The target was the GpW protein from Desulfocapsaceae.

Target sequence: MAFTQTDIDNIERALVDVALGKRVTSITIDGDRTDFADGATINQLKSLLALVKSSVAGSSFSPRTIAKHGRRR

Starting nanobody, numbered sequentially along the chain: EVQLQESGGGLVQAGGSLRLSCAASGSTSDILLMGWYRQAPGKQREVVAVIMRTGYARYVDSVKGRFTISRDNAKNTVYLQMNSLKPEDTAVYYCNVELFYEPGGQEWGKGTLVTVSS

Computed backbone of the complex, before any changes:
Amino acid sequence: MAFTQTDIDNIERALVDVALGKRVTSITIDGDRTDFADGATINQLKSLLALVKSSVAGSSFSPRTIAKHGRRR
Amino acid sequence: EVQLQESGGGLVQAGGSLRLSCAASGSTSDILLMGWYRQAPGKQREVVAVIMRTGYARYVDSVKGRFTISRDNAKNTVYLQMNSLKPEDTAVYYCNVELFYEPGGQEWGKGTLVTVSS
Repeated sequence: MAFTQTDIDNIERALVDVALGKRVTSITIDGDRTDFADGATINQLKSLLALVKSSVAGSSFSPRTIAKHGRRR
Repeated sequence: EVQLQESGGGLVQAGGSLRLSCAASGSTSDILLMGWYRQAPGKQREVVAVIMRTGYARYVDSVKGRFTISRDNAKNTVYLQMNSLKPEDTAVYYCNVELFYEPGGQEWGKGTLVTVSS
């Protein structure tokens, strides 16, 4: 599994939307939908961004780490 | 830790323009988002515009088409170009940053007053 700069951009755009007061319930990461049950929070998006940025830098990651943030099909 | 300094506020007639600037100093590599907020007397602070490092920006509906947020990443400075100003734009305008690694997450400027006369 490899994340890209596009995945970083998607999370950062969601951060802007949430900062504007918009409700963000899902974003696309690595072609998959990631859902947020009660709308994404700034802290959730910052945590996800940190994980994705480390993976773009060539680090591997476990899917179990992402599942803690409410990922859905 | 980040410090923010706003400038460019003042008194202007309706229909006029102002450009606000906010320079960030300190641990500026941690800045994730920059934005402008405003607070009119007796009202709650409201978001005006937010911009990320790549230039992606969003605006509250009441200022779309009149205000433009931009940033100079080399100077860690965010700008708000305010055109076609209306008396309802009168407020103290605050610069804000969202920090990536900093606990608590945000820093605020002291504000700059914009007064729009009819």

All structures and binding outcomes described here were computed rather than measured.

## Mutant 1: V50W and E98H

Let's begin with V50W and E98H. In the binder's CDR2, V50 rested against target V16, A19 and L20, while E98 in CDR3 touched target I42 and salt-bridged to K46. The pair greatly hurt predicted binding, leaving no reliable pose. Tryptophan may have been too bulky, or histidine a poor partner for lysine. The starting design remained the incumbent, the best so far.

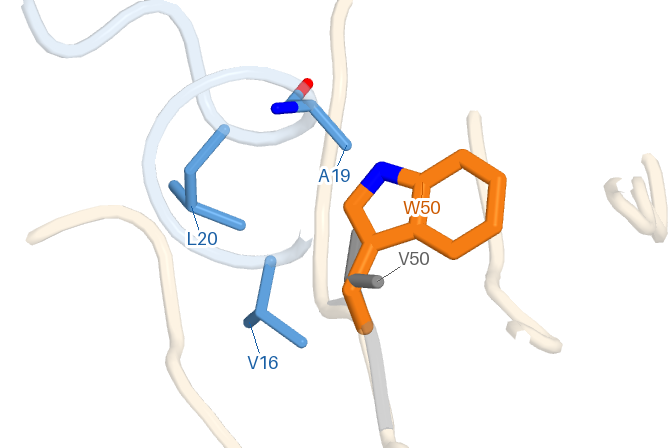
V50W overlaid on the earlier pose near target V16, A19 and L20, with the old side chain gray, the new orange and the target blue. Here and below, any dashes link polar atoms that lie close in one sampled model; some don't hold up in repeat predictions, and the text doesn't count them.

## Mutant 2: R58Y

Binder R58, in CDR2, touched target V16, L20 and K22 and salt-bridged to D17. As a result of R58Y, much predicted affinity was lost, and no convincing pose emerged. Neutral tyrosine could not form that salt bridge, a plausible cause.

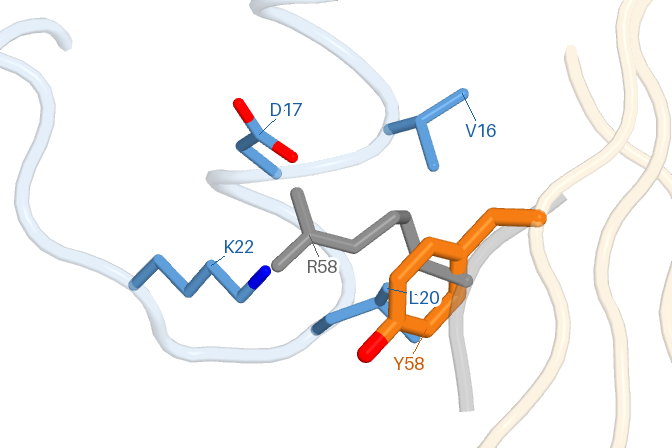
R58Y beside target V16, D17, L20 and K22.

## Mutant 3: Y56D

Y56D replaced a CDR2 ring lying against target R13 and V16. The mutant was predicted to bind less tightly than the incumbent, and its placement was uncertain. Aspartate probably covered V16 poorly and may have been repelled by target D17.

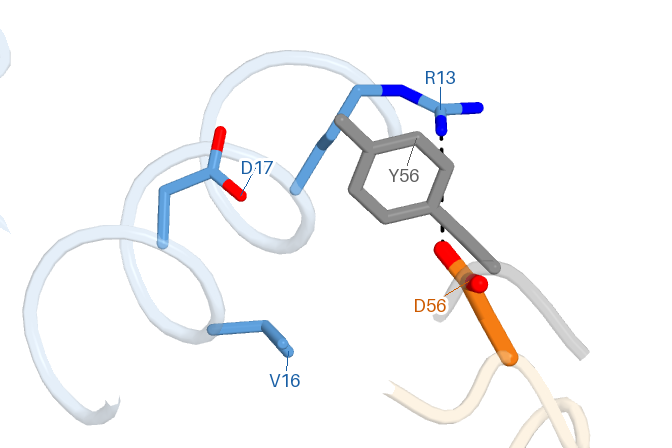
Y56D near target R13, V16 and D17.

## Mutant 4: L32Y

Consider L32Y, in CDR1, where leucine nestled against target L15 and L49. It badly hurt predicted binding, and no dependable pose was found. The larger, partly polar tyrosine may not have fitted between those greasy side chains.

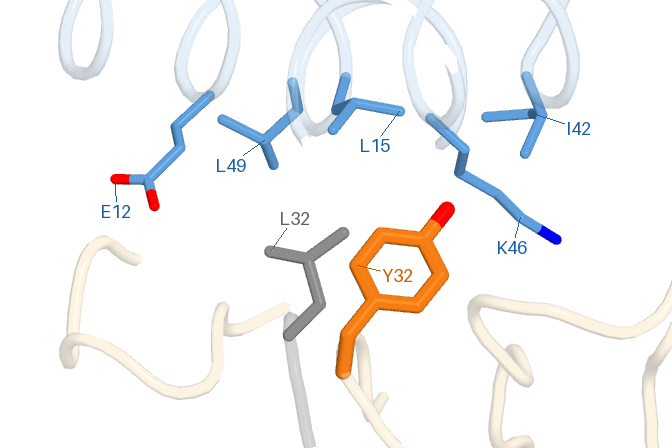
L32Y with target residues including L15 and L49.

## Mutant 5: R58D and L99N

R58D reversed the charge facing target D17, while L99N altered a CDR3 residue whose backbone hydrogen-bonded to target K46. Predicted affinity was neither clearly gained nor lost, so the incumbent stayed. D58 sat near the like-charged D17 but touched L20 and salt-bridged to target K22, perhaps trading one partner for another. N99 kept the backbone bond.

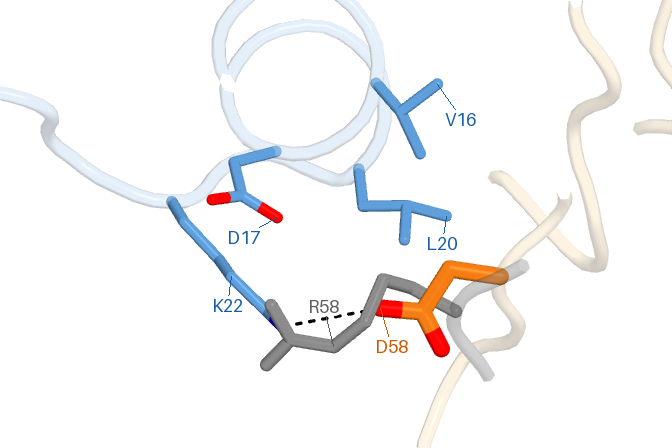
R58D beside target V16, D17, L20 and K22.

## Mutant 6: L32I and E98V

L32I reshaped the side chain against target L15 and L49, and E98V removed the acid paired with target K46. This mutant was expected to bind far less tightly than the incumbent and had no trustworthy pose. Either isoleucine's different branching or the missing salt bridge could have been responsible.

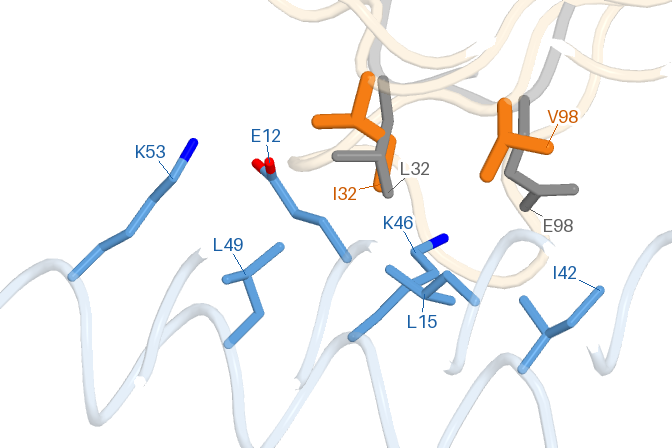
L32I and E98V with target residues including L15, I42, K46 and L49.

## Mutant 7: R58Y and F100Y

Take R58Y again, removing the bridge to target D17, now with F100Y in CDR3, where phenylalanine touched target K46, L49, A50 and K53. The combination severely hurt modelled binding and left the pose unresolved. Because R58Y did that alone, little could be learned about F100Y.

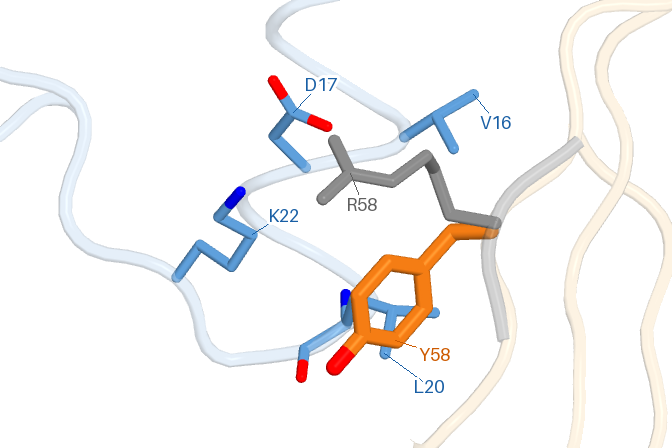
R58Y overlaid on the earlier pose near target V16, D17, L20 and K22.

## Mutant 8: F100L

F100L shrank the side chain spanning target K46, L49, A50 and K53. Predicted affinity hardly moved as a result, and the incumbent stood. Leucine reached only K46 and L49, but binder Y101 took over the A50 contact, which may have compensated.

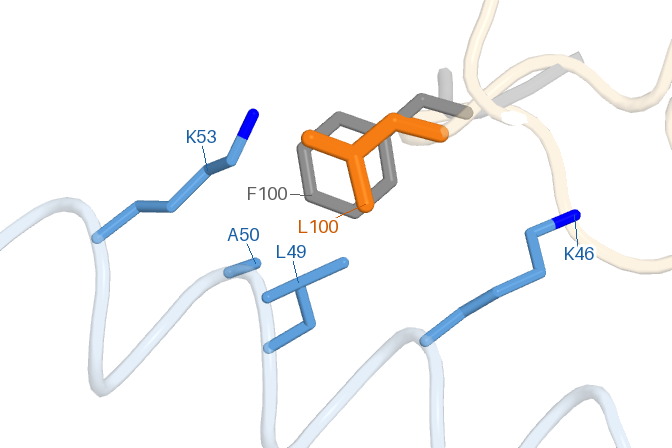
F100L against target K46, L49, A50 and K53.

## Mutant 9: L99F

L99F enlarged a residue that met target K46 through its backbone. The mutant was predicted to bind about as tightly as the incumbent and was not adopted. The hydrogen bond persisted, as with asparagine, suggesting that the main chain did the work here.

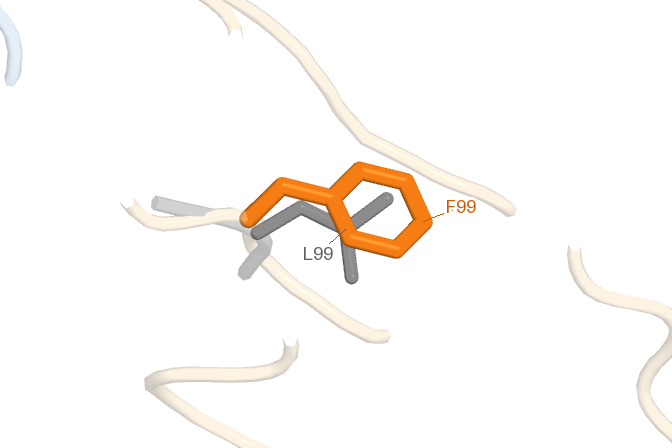
L99F, with no target residue close enough to draw.

## Mutant 10: R58K

Now consider R58K, which kept a positive charge opposite target D17 and beside K22. It left predicted binding essentially unchanged and was not carried forward. Lysine preserved the salt bridge and the V16 and L20 contacts. With the tyrosine and aspartate mutants, this suggested that position 58 needed a charge able to pair with D17 or K22.

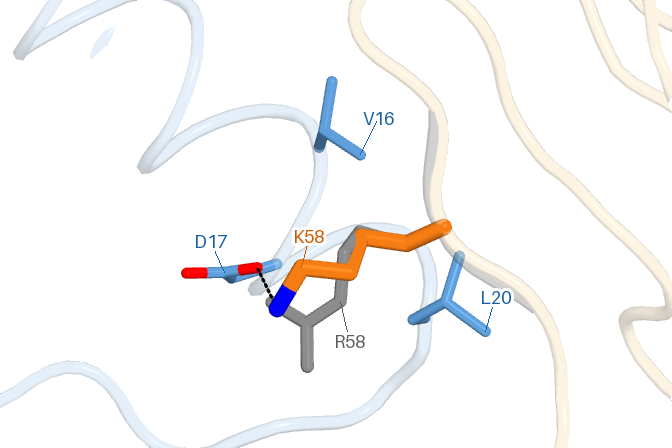
R58K near target V16, D17 and L20, with the old binder overlaid on the new pose.

## Mutant 11: T54I and L99G

T54I changed a CDR2 residue with no consistent target contact, and L99G stripped the side chain from the residue backbone-bonded to target K46. As a result, predicted affinity fell steeply, and no credible pose remained. Glycine may have loosened CDR3, or isoleucine may have suited the nearby target acids poorly; neither was tested alone.

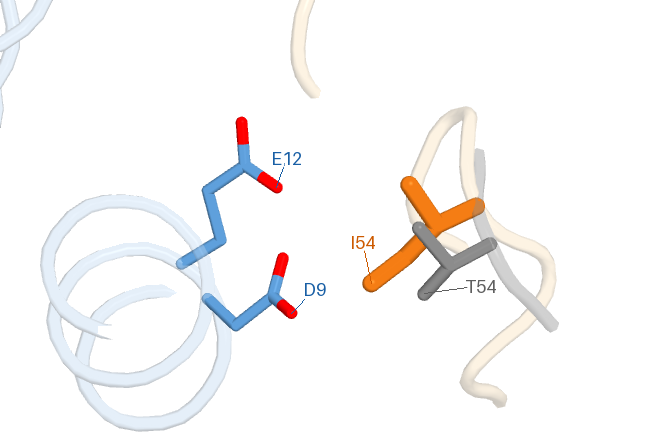
T54I near target D9 and E12.

## Mutant 12: V50I

V50I added one carbon to the side chain facing target V16, A19 and L20. The mutant was predicted to bind more tightly and became the new incumbent. Isoleucine touched the same residues, so it probably filled this hydrophobic patch more completely while keeping valine's branched shape.

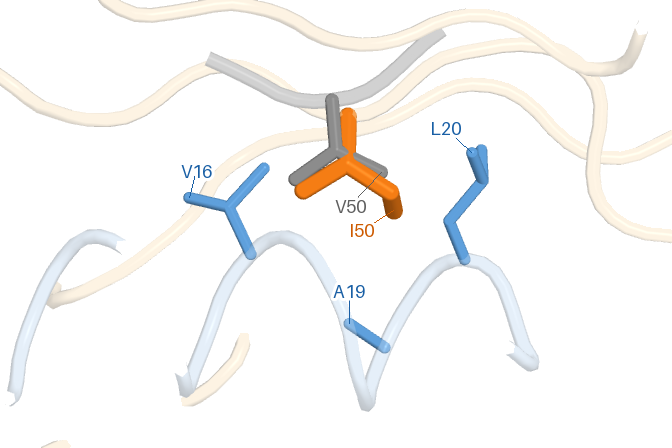
V50I against target V16, A19 and L20.

## Mutant 13: L32S and E98R

Turn to L32S and E98R. Binder L32 now lay against target L15 and K46, and E98 still touched I42 and paired with K46. Together, the mutations greatly hurt predicted binding, with no reliable pose. Serine offered little hydrophobic surface and arginine would repel K46, so either could have contributed.

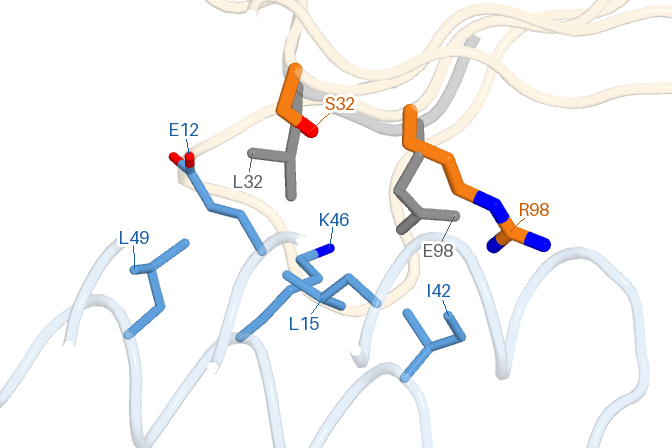
L32S and E98R overlaid on the earlier pose near target L15, I42, K46 and L49.

## Mutant 14: G105D

G105D placed an acid at a CDR3 position that only grazed target K46. Predicted affinity was lost as a result. Aspartate still only brushed K46, and binder I50 lost its contact with target L20. Replacing flexible glycine may have shifted the binder, though the contacts offered no clear explanation.

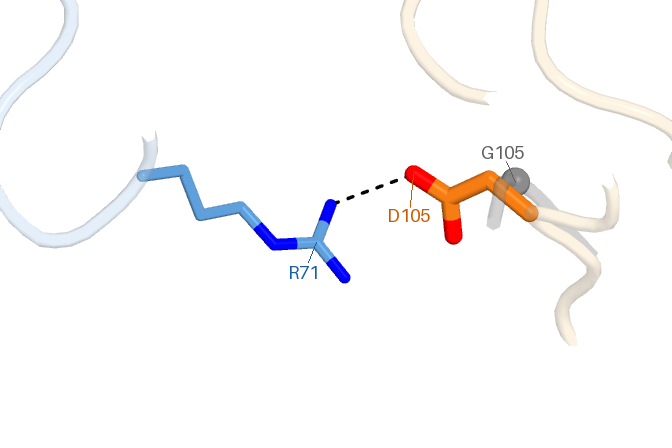
G105D near target R71, with the old binder overlaid on the new pose.

## Mutant 15: M52N

M52N put a shorter, polar residue in CDR2, where methionine leaned on target E12 and V16. The mutant was expected to bind more tightly, and it became the incumbent, retaining V50I. Asparagine kept the V16 contact and hydrogen-bonded to the E12 backbone. Binder L33 also reached V16, and Y56 gained a hydrogen bond to target D17, suggesting that the smaller residue let its neighbors settle closer.

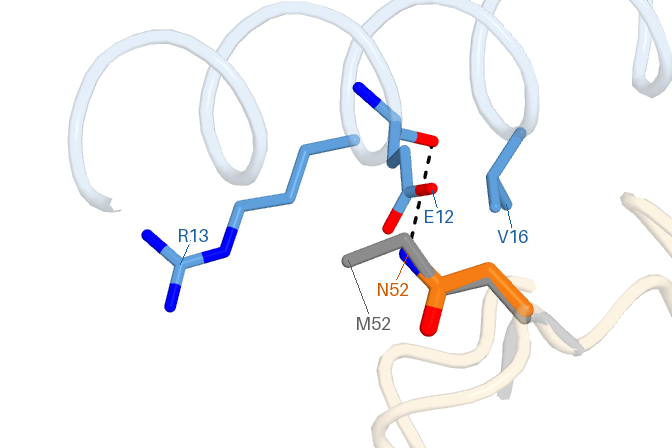
M52N near target E12, R13 and V16, with the old binder overlaid on the new pose.

## Mutant 16: F100D

Consider F100D, at a ring now resting on target L49 and A50. It made little difference to predicted binding, and the incumbent stayed. Aspartate merely skimmed target K53, but binder Y101 gained a backbone hydrogen bond to target K46, and E102 hydrogen-bonded to target S47. As with F100L, neighboring residues seemed to compensate.

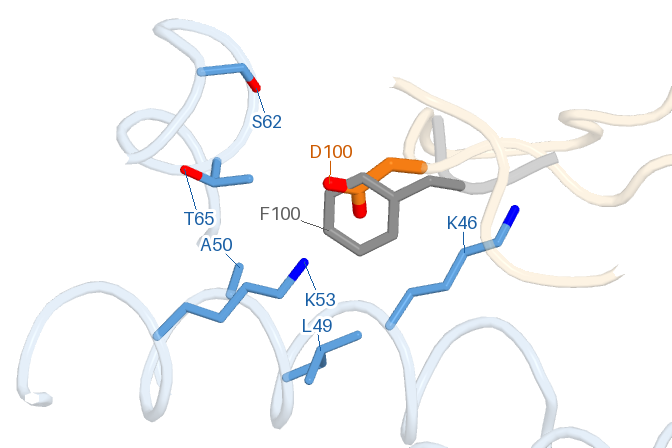
F100D with target residues including K46, L49, A50 and K53.

## Mutant 17: I50P and Y59W

Both mutations lay in CDR2, where I50 touched target V16 and A19 and Y59 grazed L20. As a result of I50P and Y59W, predicted affinity dropped, and neither was kept. P50 touched V16, A19 and L20, W59 remained marginal, and binder R58 regained L20, so the contacts did not explain the loss. Proline may have strained the backbone, but it was not tested alone.

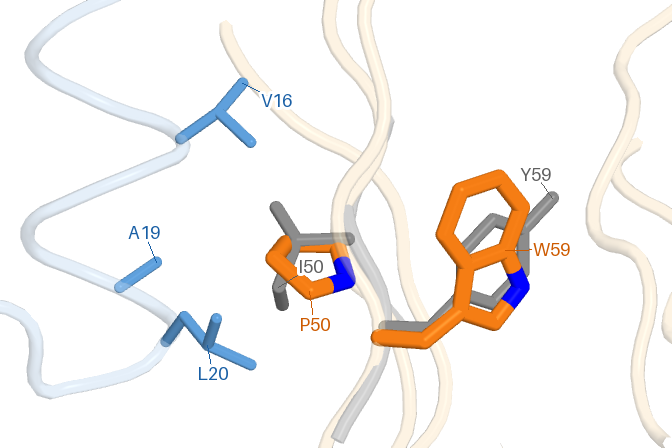
I50P and Y59W near target V16, A19 and L20.

## Mutant 18: E102F and P103V

In CDR3, E102 only brushed target N43 and K46, and P103 skimmed N43. The E102F and P103V mutant was predicted to bind more tightly and became the incumbent. F102 lay against target N43, K46, S47 and I66, with a backbone hydrogen bond to N43. Binder F100 reached target K53, and Y101 backbone-bonded to K46. The new ring probably added useful packing, but V103, despite having no consistent contact, may have helped by freeing the loop.

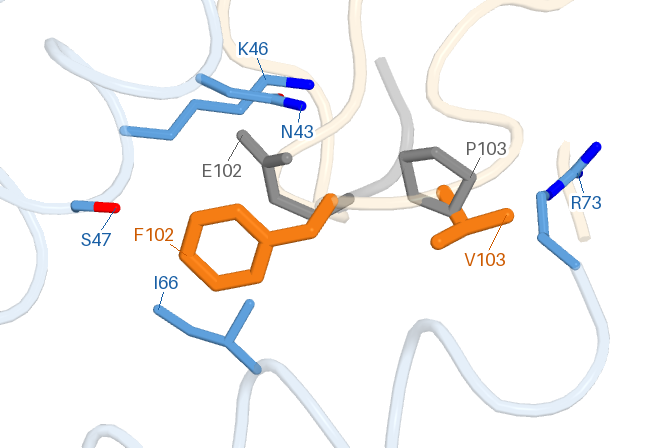
E102F and P103V with target residues including N43, K46, S47 and I66.

## What the target wanted

The best design carried V50I, M52N, E102F and P103V. It was predicted to bind far better than the start, with a confidently modelled interface.

Final sequence: EVQLQESGGGLVQAGGSLRLSCAASGSTSDILLMGWYRQAPGKQREVVAIINRTGYARYVDSVKGRFTISRDNAKNTVYLQMNSLKPEDTAVYYCNVELFYFVGGQEWGKGTLVTVSS

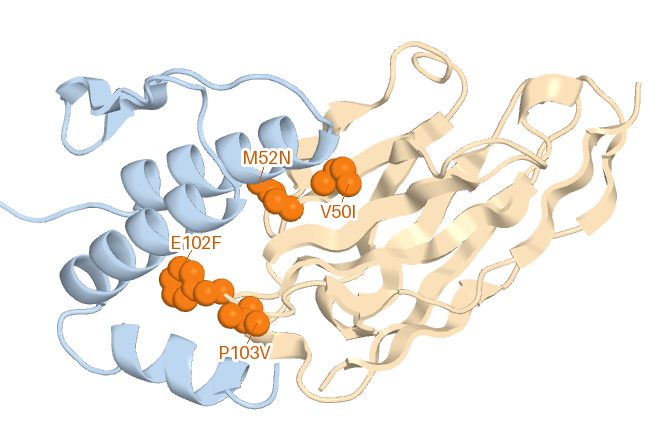
The final complex, with the target pale blue, the binder pale orange and the side chains changed from the start as orange spheres.

The predictions favored hydrophobic cover of target L15, V16, A19 and L20, supplied by binder L33, V47 and I50, with isoleucine preferred over valine at 50. Around that patch, they favored asparagine at binder 52 for the target E12 backbone, tyrosine over aspartate at 56, and a charge at 58 to pair with target D17 or possibly K22. Binder R53 also salt-bridged to E12, but was never varied.

Target K46 anchored the other side, meeting binder L32, the acid of E98 and the backbones of L99 and Y101. Here the predictions favored phenylalanine at 102 together with valine at 103. Position 100 tolerated leucine and aspartate before those mutations, although F100 ultimately spread across target K46, L49, A50, K53, F61 and I66.

The predictions argued against L32Y, Y56D, R58Y and G105D individually. They also counselled caution about replacing E98, or placing tryptophan or proline at 50 or glycine at 99, although those mutations were only tested alongside others.